Student: The target is an archaeal flavodoxin, with this sequence: MKGLIVYFSRTGRTRRIAEAIQALTGFDMDEIKEAKGRGGPIGWLKSGMESTRKMLPQIENLQHDQSSYDLVVIGTPIWASNMSSPVRAYVTKHGSEIKKAALFCTGDGDEPEKAFAPITELLGNEPIATMGLIGEEREGETATQRIQAFVANLAS

The starting minibinder is: DLEPLRIFLRDVQRRLRKLQRSPKRNDPATKKEIALFQKVIAKTKENIKNGPHHHHEGEIMDFLDQ

The predicted pose of the binder on its target:
Amino acid sequence: MKGLIVYFSRTGRTRRIAEAIQALTGFDMDEIKEAKGRGGPIGWLKSGMESTRKMLPQIENLQHDQSSYDLVVIGTPIWASNMSSPVRAYVTKHGSEIKKAALFCTGDGDEPEKAFAPITELLGNEPIATMGLIGEEREGETATQRIQAFVANLAS
Amino acid sequence: DLEPLRIFLRDVQRRLRKLQRSPKRNDPATKKEIALFQKVIAKTKENIKNGPHHHHEGEIMDFLDQ
């Protein structure tokens, strides 16, 4: 199975999970990068409002062609009970090129399905696996076990 | 639909509470962040009370661009 991991991460929480998945799978990996910097408190607020409004920020070109992969693993932080706006931009632009998808998200106290459902709607197909890591689940032995189970489901 | 604005409000309020409980809460940069979040909360509450309009949503983004 030829897989690609595509993710957005502002604070590194989602990136660390993506890196752990890559280590277990050997998949190629792309980080979605915003064309404009969004650091600081104003950037945080703009990002939250963008996600609420389903706005599409400009994102930099990715290095891999998702249409050439059997599986695309999409990772997002949860912003305003939704996918992050950079991930929305990616899925809006490229979702029709994706044969199969698996989803993961990171958050503090939100329901993962609130991020997964709108991604699934944009993709038009059900993901083959999902994983939400909320709060303390993002770290330690819990994260390791959850990631291993998620990766095992990708091979099914 | 006002639910997206209520979710945004909840998220900003949650972040504000974390800042106010931080050991760094008295740092000048943190005080500025607290004040900013309080202003955004007030604007968001007003927008929820008055109902969502395109110009109200643009108002919050315009404020943040200053």

All structures and binding effects here are computed rather than measured.

True or false: relative to the starting design, the binder mutation L64→Y would favor binding.

Tutor: False; it is predicted to disfavor binding. L64, in the binder's third helix, rests against the target's L45 and K46. With tyrosine there, the binder cannot be placed reliably, so its new contacts are unknown. A bulky aromatic ring may not fit where leucine does.

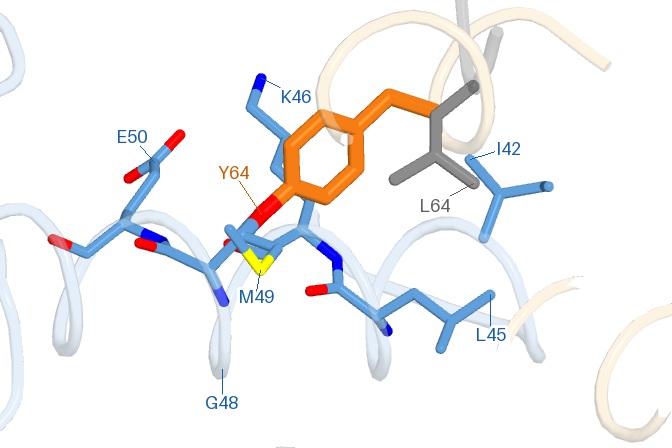
L64→Y, with the old side chain in gray, the new one in orange, and target residues including L45 and K46 in blue. Here and below, any dashes link polar atoms that lie close in one sampled model; the text goes by what most predictions agree on, which may be fewer bonds.

Student: Does F8→L, in the binder's first helix, help or hurt?

Tutor: It hurts predicted binding. F8 lies over the target's G48 and M49, while the leucine variant yields no trustworthy arrangement. Glycine has no side chain, so G48 may offer a flat patch that a broad ring covers better than leucine can.

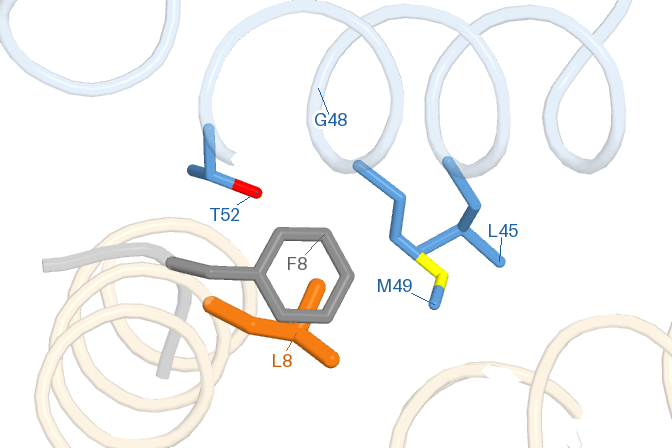
F8→L beside target residues L45, G48, M49 and T52.

Student: Would you expect K18→Q to destabilise the complex?

Tutor: No, stability likely stays the same. K18, in the first helix, forms a salt bridge with the target's D108, which glutamine only grazes. The binder's V12 also loses contact with the target's W44. Neither interaction seems essential, but with nothing gained, K18 stays.

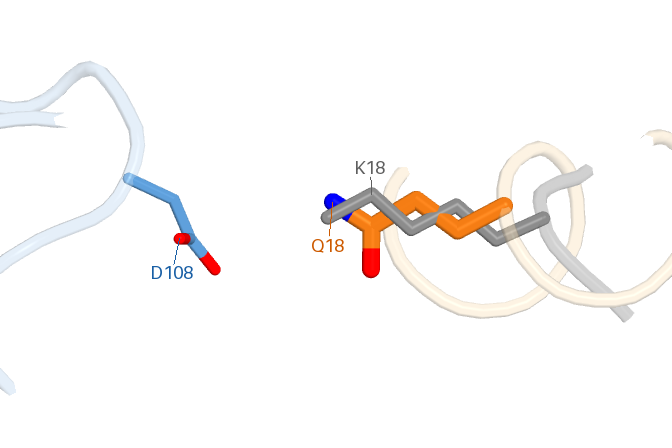
K18→Q beside target residue D108.

Student: True or false: with D65→N, the binder no longer binds as well as the running best.

Tutor: False; it is predicted to bind about as well. D65, in the third helix, makes a salt bridge to the target's K46, and asparagine replaces that with a hydrogen bond. The negative charge appears dispensable. The starting design remains the running best.

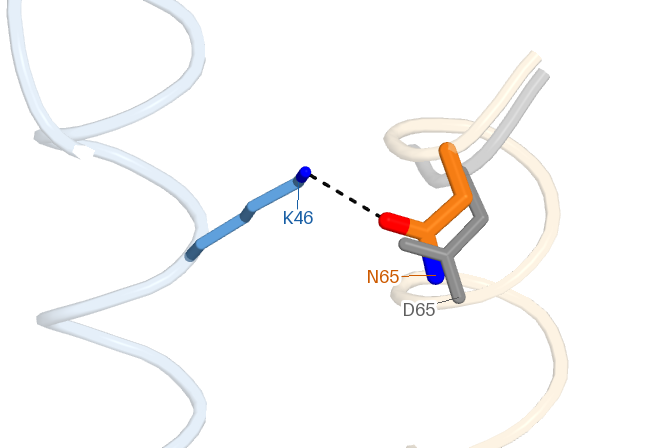
D65→N with target residue K46.

Student: Should L64→W go into the affinity-maturation round?

Tutor: No; it is predicted to undermine binding severely. Leucine's fit against the target's L45 and K46 gives way to a complex too uncertain to interpret. Tryptophan is larger than tyrosine and fares worse, which suggests limited room here.

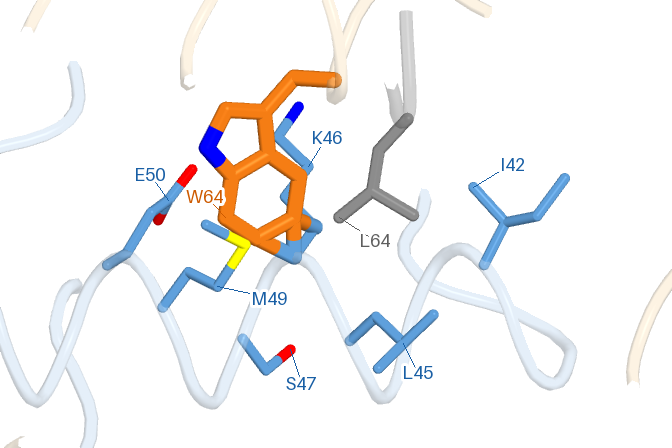
L64→W among target residues including I42, L45, K46 and M49.

Student: Label the D11→W variant as gain, loss, or neutral with respect to binding.

Tutor: Gain, and a large one in the predictions. D11, in the first helix, hydrogen-bonds to the backbone of the target's A80, but sits near another negative charge, the target's D110. Tryptophan gives up that bond and nestles against the target's W44, G48, W79 and A80. It probably both relieves repulsion and buries a broad nonpolar surface.

Nearby, the binder's I7 shifts from the target's S81 to T52. The binder's R10 loses its salt bridge to the target's D110, and V12 parts from the target's W44, but these losses seem easily outweighed. D11→W is carried forward in the new running best.

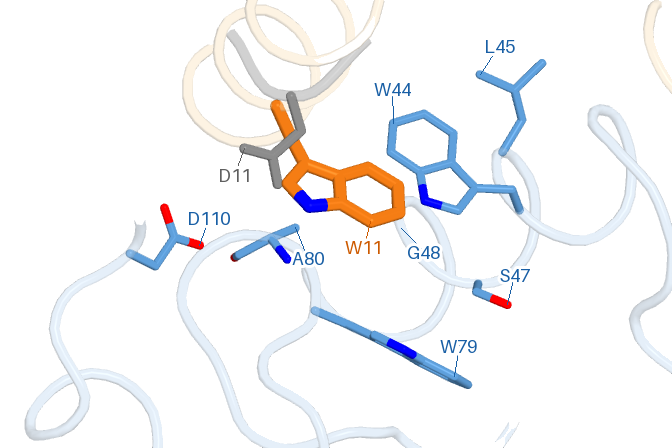
D11→W among target residues including W44, G48, W79, A80 and D110.

Student: True or false: relative to that running best, V12→M would favor binding.

Tutor: False; it is expected to disfavor binding. Valine and methionine both touch the target's L45 from the first helix, so the contacts don't explain the difference. The longer, more flexible methionine may cost more to hold in place without reaching a new partner.

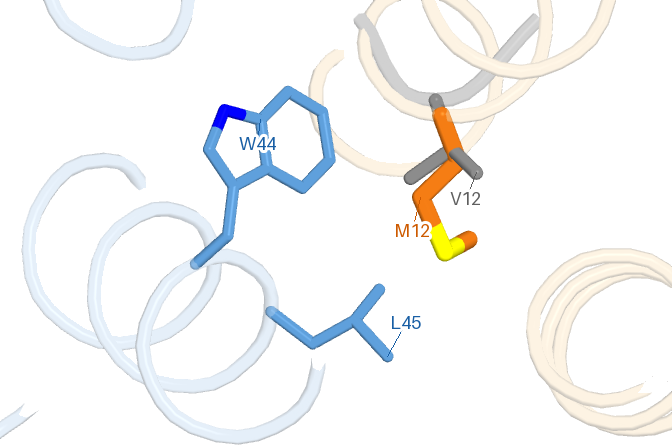
V12→M beside target residues W44 and L45.

Student: Does D65→L help or hurt?

Tutor: Neither, as modelled. The salt bridge to the target's K46 disappears, leucine finds no lasting partner, and the binder's L64 also slips off K46. Together with the asparagine variant, this suggests that position 65 contributes little. The mutation is not kept.

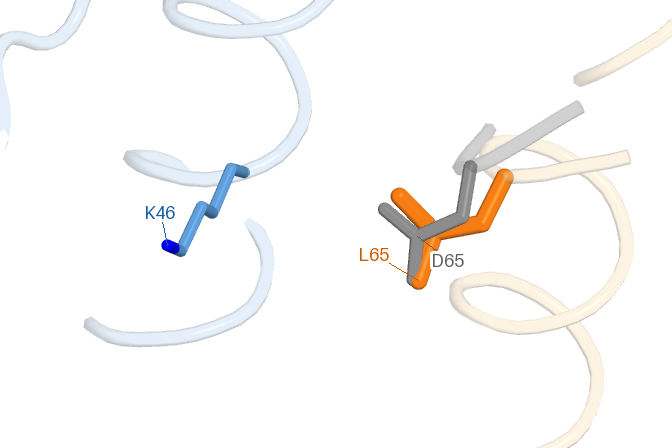
D65→L with target residue K46.

Student: Would you expect L36→F, in the binder's second helix, to destabilise the complex?

Tutor: Yes, the complex is likely much less stable. L36 meets the target's P41, I42 and L45, and phenylalanine meets the same residues, so the partners alone don't account for it. Perhaps a rigid ring matches this nonpolar surface less well than a branched chain.

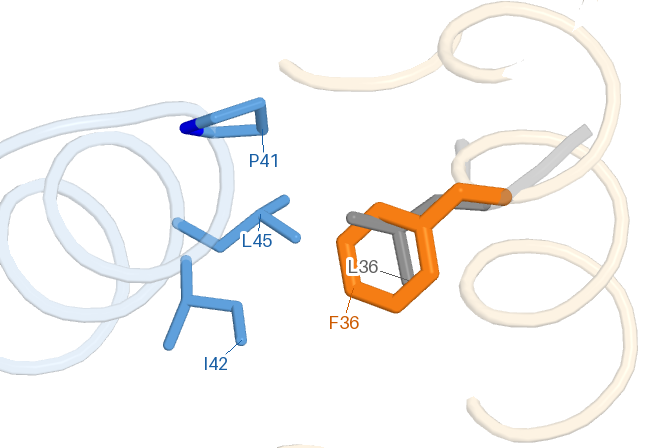
L36→F beside target residues P41, I42 and L45.

Student: True or false: with L36→K, the binder no longer binds as well as the running best.

Tutor: True, it is predicted to bind far less well. Lysine still reaches the target's I42 and L45, but loses P41 and brings a charge to a greasy patch. Since phenylalanine also fares badly, the position seems to need leucine's shape as well as its hydrophobicity.

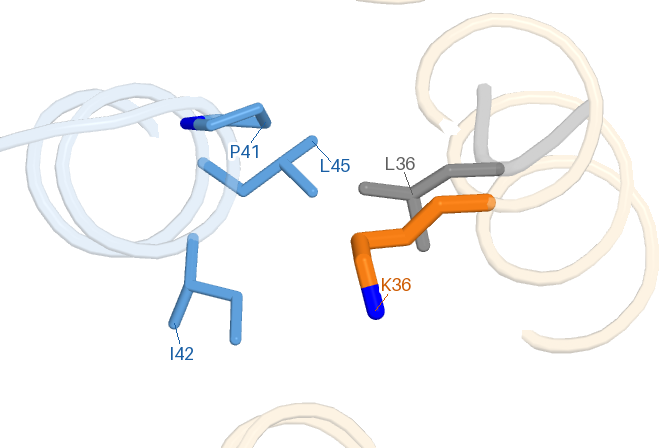
L36→K beside target residues P41, I42 and L45.

Student: Should W11→Q go into affinity maturation?

Tutor: No; computed binding falls sharply. Tryptophan lies against the target's W44, G48, W79 and A80, whereas the glutamine variant has no dependable placement. Glutamine is uncharged too, so tryptophan's advantage probably goes well beyond removing aspartate's charge.

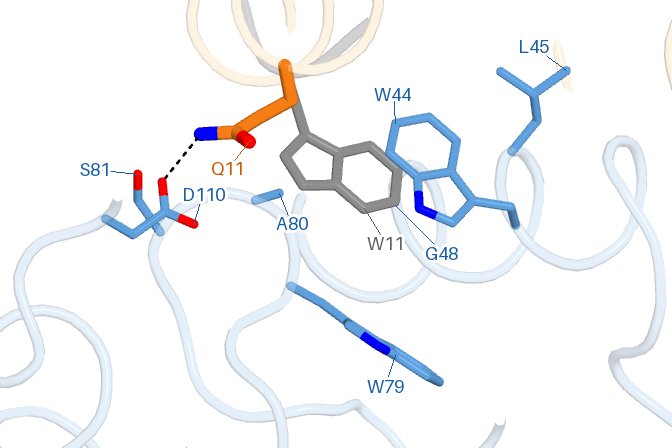
W11→Q among target residues including W44, G48, W79 and A80.

Student: Is the V12→Y variant a gain, a loss, or neutral for binding?

Tutor: A large predicted loss. Valine sits against the target's L45, and with tyrosine the geometry is too uncertain to read. Methionine and tyrosine are both bigger than valine, and the bulkier one does more harm, so the space is probably tight.

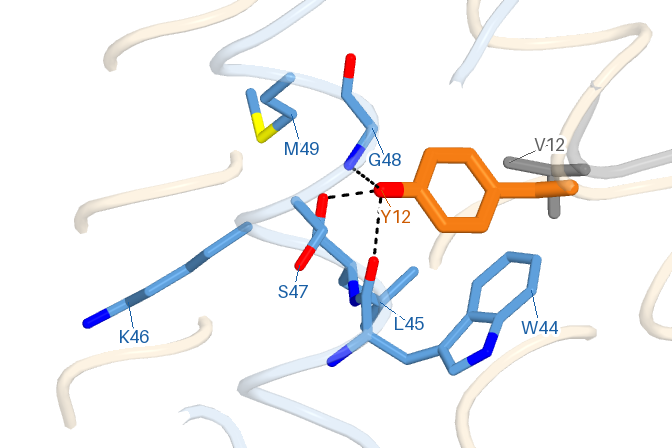
V12→Y among target residues including W44, L45 and G48.

Student: True or false: relative to the running best, L64→H would favor binding.

Tutor: False; predicted binding is essentially unaffected. In the running best, L64 touches the target's I42, L45 and K46, and histidine holds on to none of them. The binder's M61 also loses the target's K46 and M49, and D65 loses its salt bridge.

This end of the third helix may therefore contribute little, even though large rings can disrupt it. Tyrosine and tryptophan were tried before W11 was present, however, so the comparison is imperfect. L64 stays.

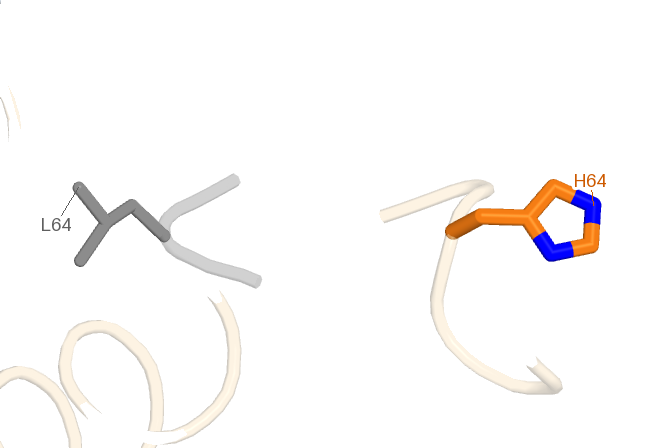
L64→H, with the old binder laid onto the new pose and no target residue close enough to be drawn.

Student: With W11 now in place, does F8→L help or hurt?

Tutor: It hurts again in the predictions. Here F8 contacts the target's L45, G48 and M49. Leucine keeps G48 and M49 but loses L45, as do the binder's V12, L36 and F37. The ring may help seat the surrounding side chains against the target's helix.

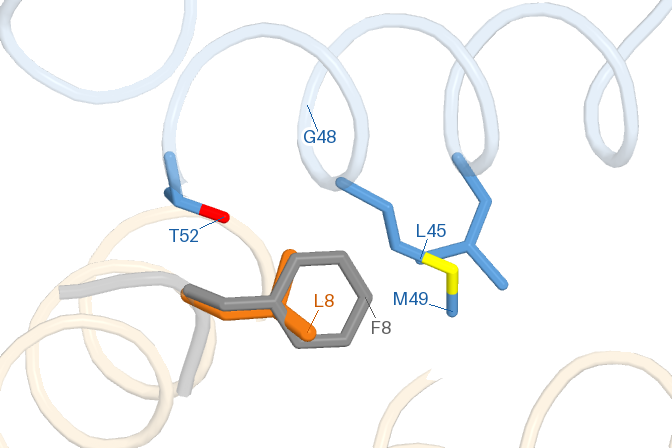
F8→L with target residues L45, G48, M49 and T52.

Student: Would you expect F8→V to destabilise the complex?

Tutor: Yes, it is likely destabilised a great deal. Of phenylalanine's target partners, valine retains only M49, and the binder's P4 comes away from the target's T52. Predicted binding declines from phenylalanine to leucine to valine, suggesting that position 8 needs size and reach.

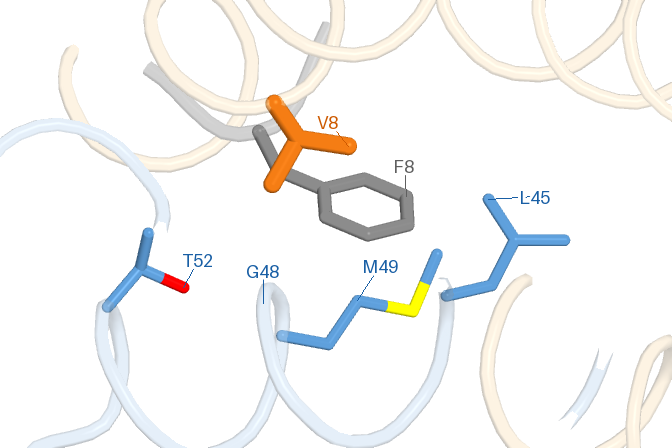
F8→V with target residues L45, G48, M49 and T52.

Student: True or false: with W11→F, the binder no longer binds as well as the running best.

Tutor: True, its modelled binding is far weaker. Phenylalanine touches the same target residues, W44, G48, W79 and A80. Elsewhere, the binder's F8 loses the target's L45, and the binder's K18 comes near the target's similarly charged R138. Those shifts don't clearly explain so large a drop. Tryptophan's larger double ring may simply fill the site more completely.

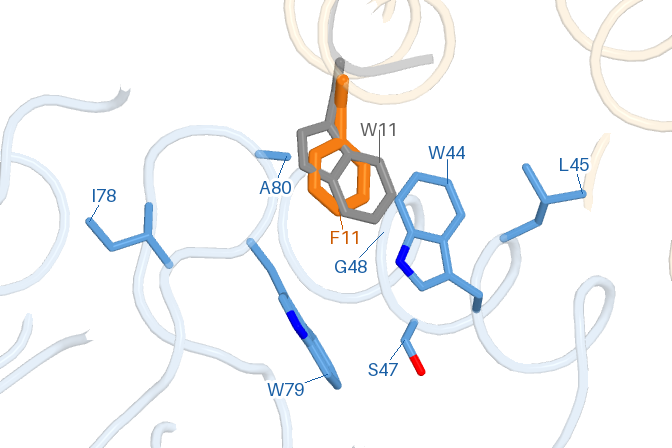
W11→F among target residues including W44, G48, W79 and A80.

Student: Should P4→K go into the affinity-maturation round?

Tutor: No; it seems to undermine binding in the predictions. Both residues touch the target's T52, so the contacts offer no explanation. Proline often suits the first turn of a helix, and its rigidity may help shape the start of the binder's first helix.

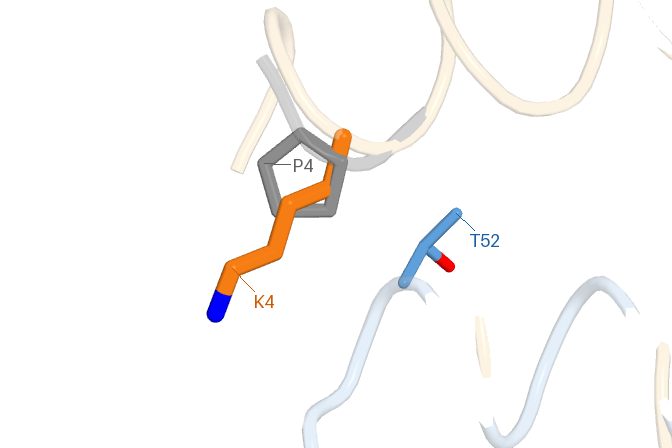
P4→K beside target residue T52.

Student: Label the I7→F variant as gain, loss, or neutral.

Tutor: Loss, predicted to be large. I7, in the first helix, touches the target's T52 and A80. Phenylalanine leaves both and lies against the target's S81. The ring may be too bulky to settle comfortably beside that loop.

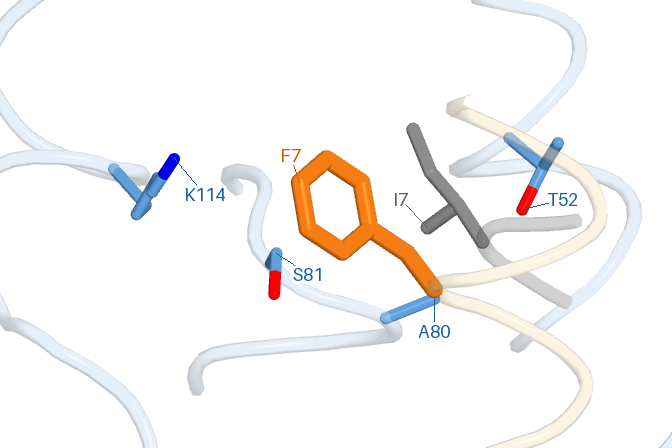
I7→F with target residues T52, A80, S81 and K114.

Student: True or false: relative to the running best, I7→N would favor binding.

Tutor: True, according to the predictions. Asparagine also trades the target's T52 and A80 for S81, so that switch alone explains neither outcome. This time the binder's F8 gains the target's A80 while losing L45, the binder's R14 gains the target's G109, and P4 leaves the target's T52. A small polar residue may let the first helix settle more closely against the target's loops. I7→N is carried forward.

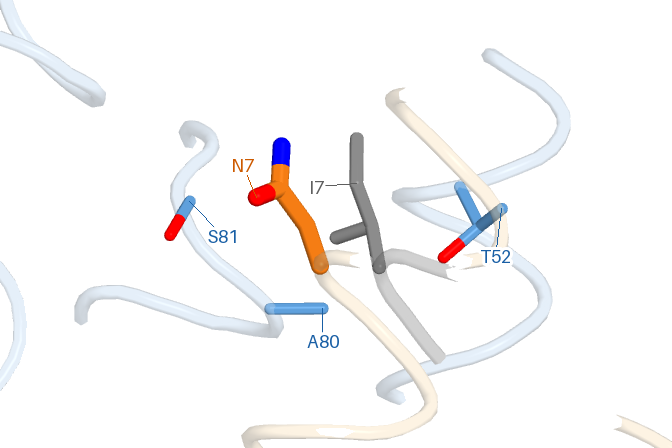
I7→N with target residues T52, A80 and S81.

Student: Which design is best overall?

Tutor: The one combining D11→W and I7→N, which is predicted to bind far better than the start and has a confidently modelled interface. Its sequence is: DLEPLRNFLRWVQRRLRKLQRSPKRNDPATKKEIALFQKVIAKTKENIKNGPHHHHEGEIMDFLDQ

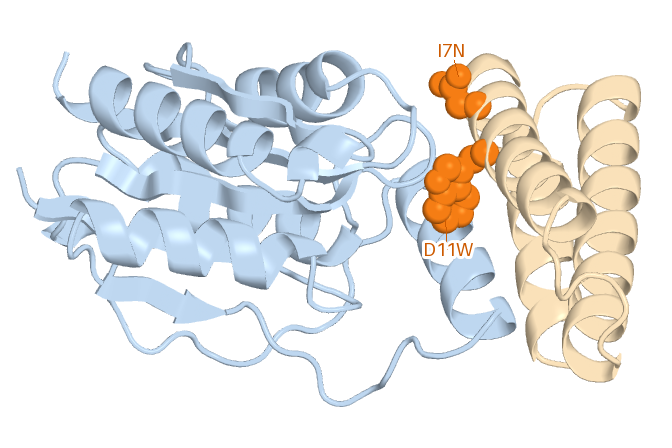
The whole final complex, with the target pale blue, the binder pale orange, and the side chains from I7→N and D11→W as orange spheres.

Student: What does this target want from a binder?

Tutor: The predictions favor two aromatic anchors on the binder's first helix. Tryptophan at 11 sits against the target's W44, G48, W79 and A80, and phenylalanine at 8 covers the target's G48, M49 and A80. Every smaller replacement tried at either position weakens predicted binding.

Around the target's L45, they favor nonpolar side chains of modest size, with valine at binder position 12 and leucine at 36. The binder's F37 and V40 also meet L45, and its R14 pairs with the target's D110, though no variant tests these. Asparagine is preferred at binder position 7, beside the target's S81, and proline does better than lysine at 4.

The predictions argue against bulky rings at binder positions 7, 12 and 36, methionine at 12, lysine at 36, and tyrosine or tryptophan at 64. The salt bridges from the binder's K18 and D65 appear optional, so computed binding seems to depend mostly on nonpolar side chains of well-matched size and shape.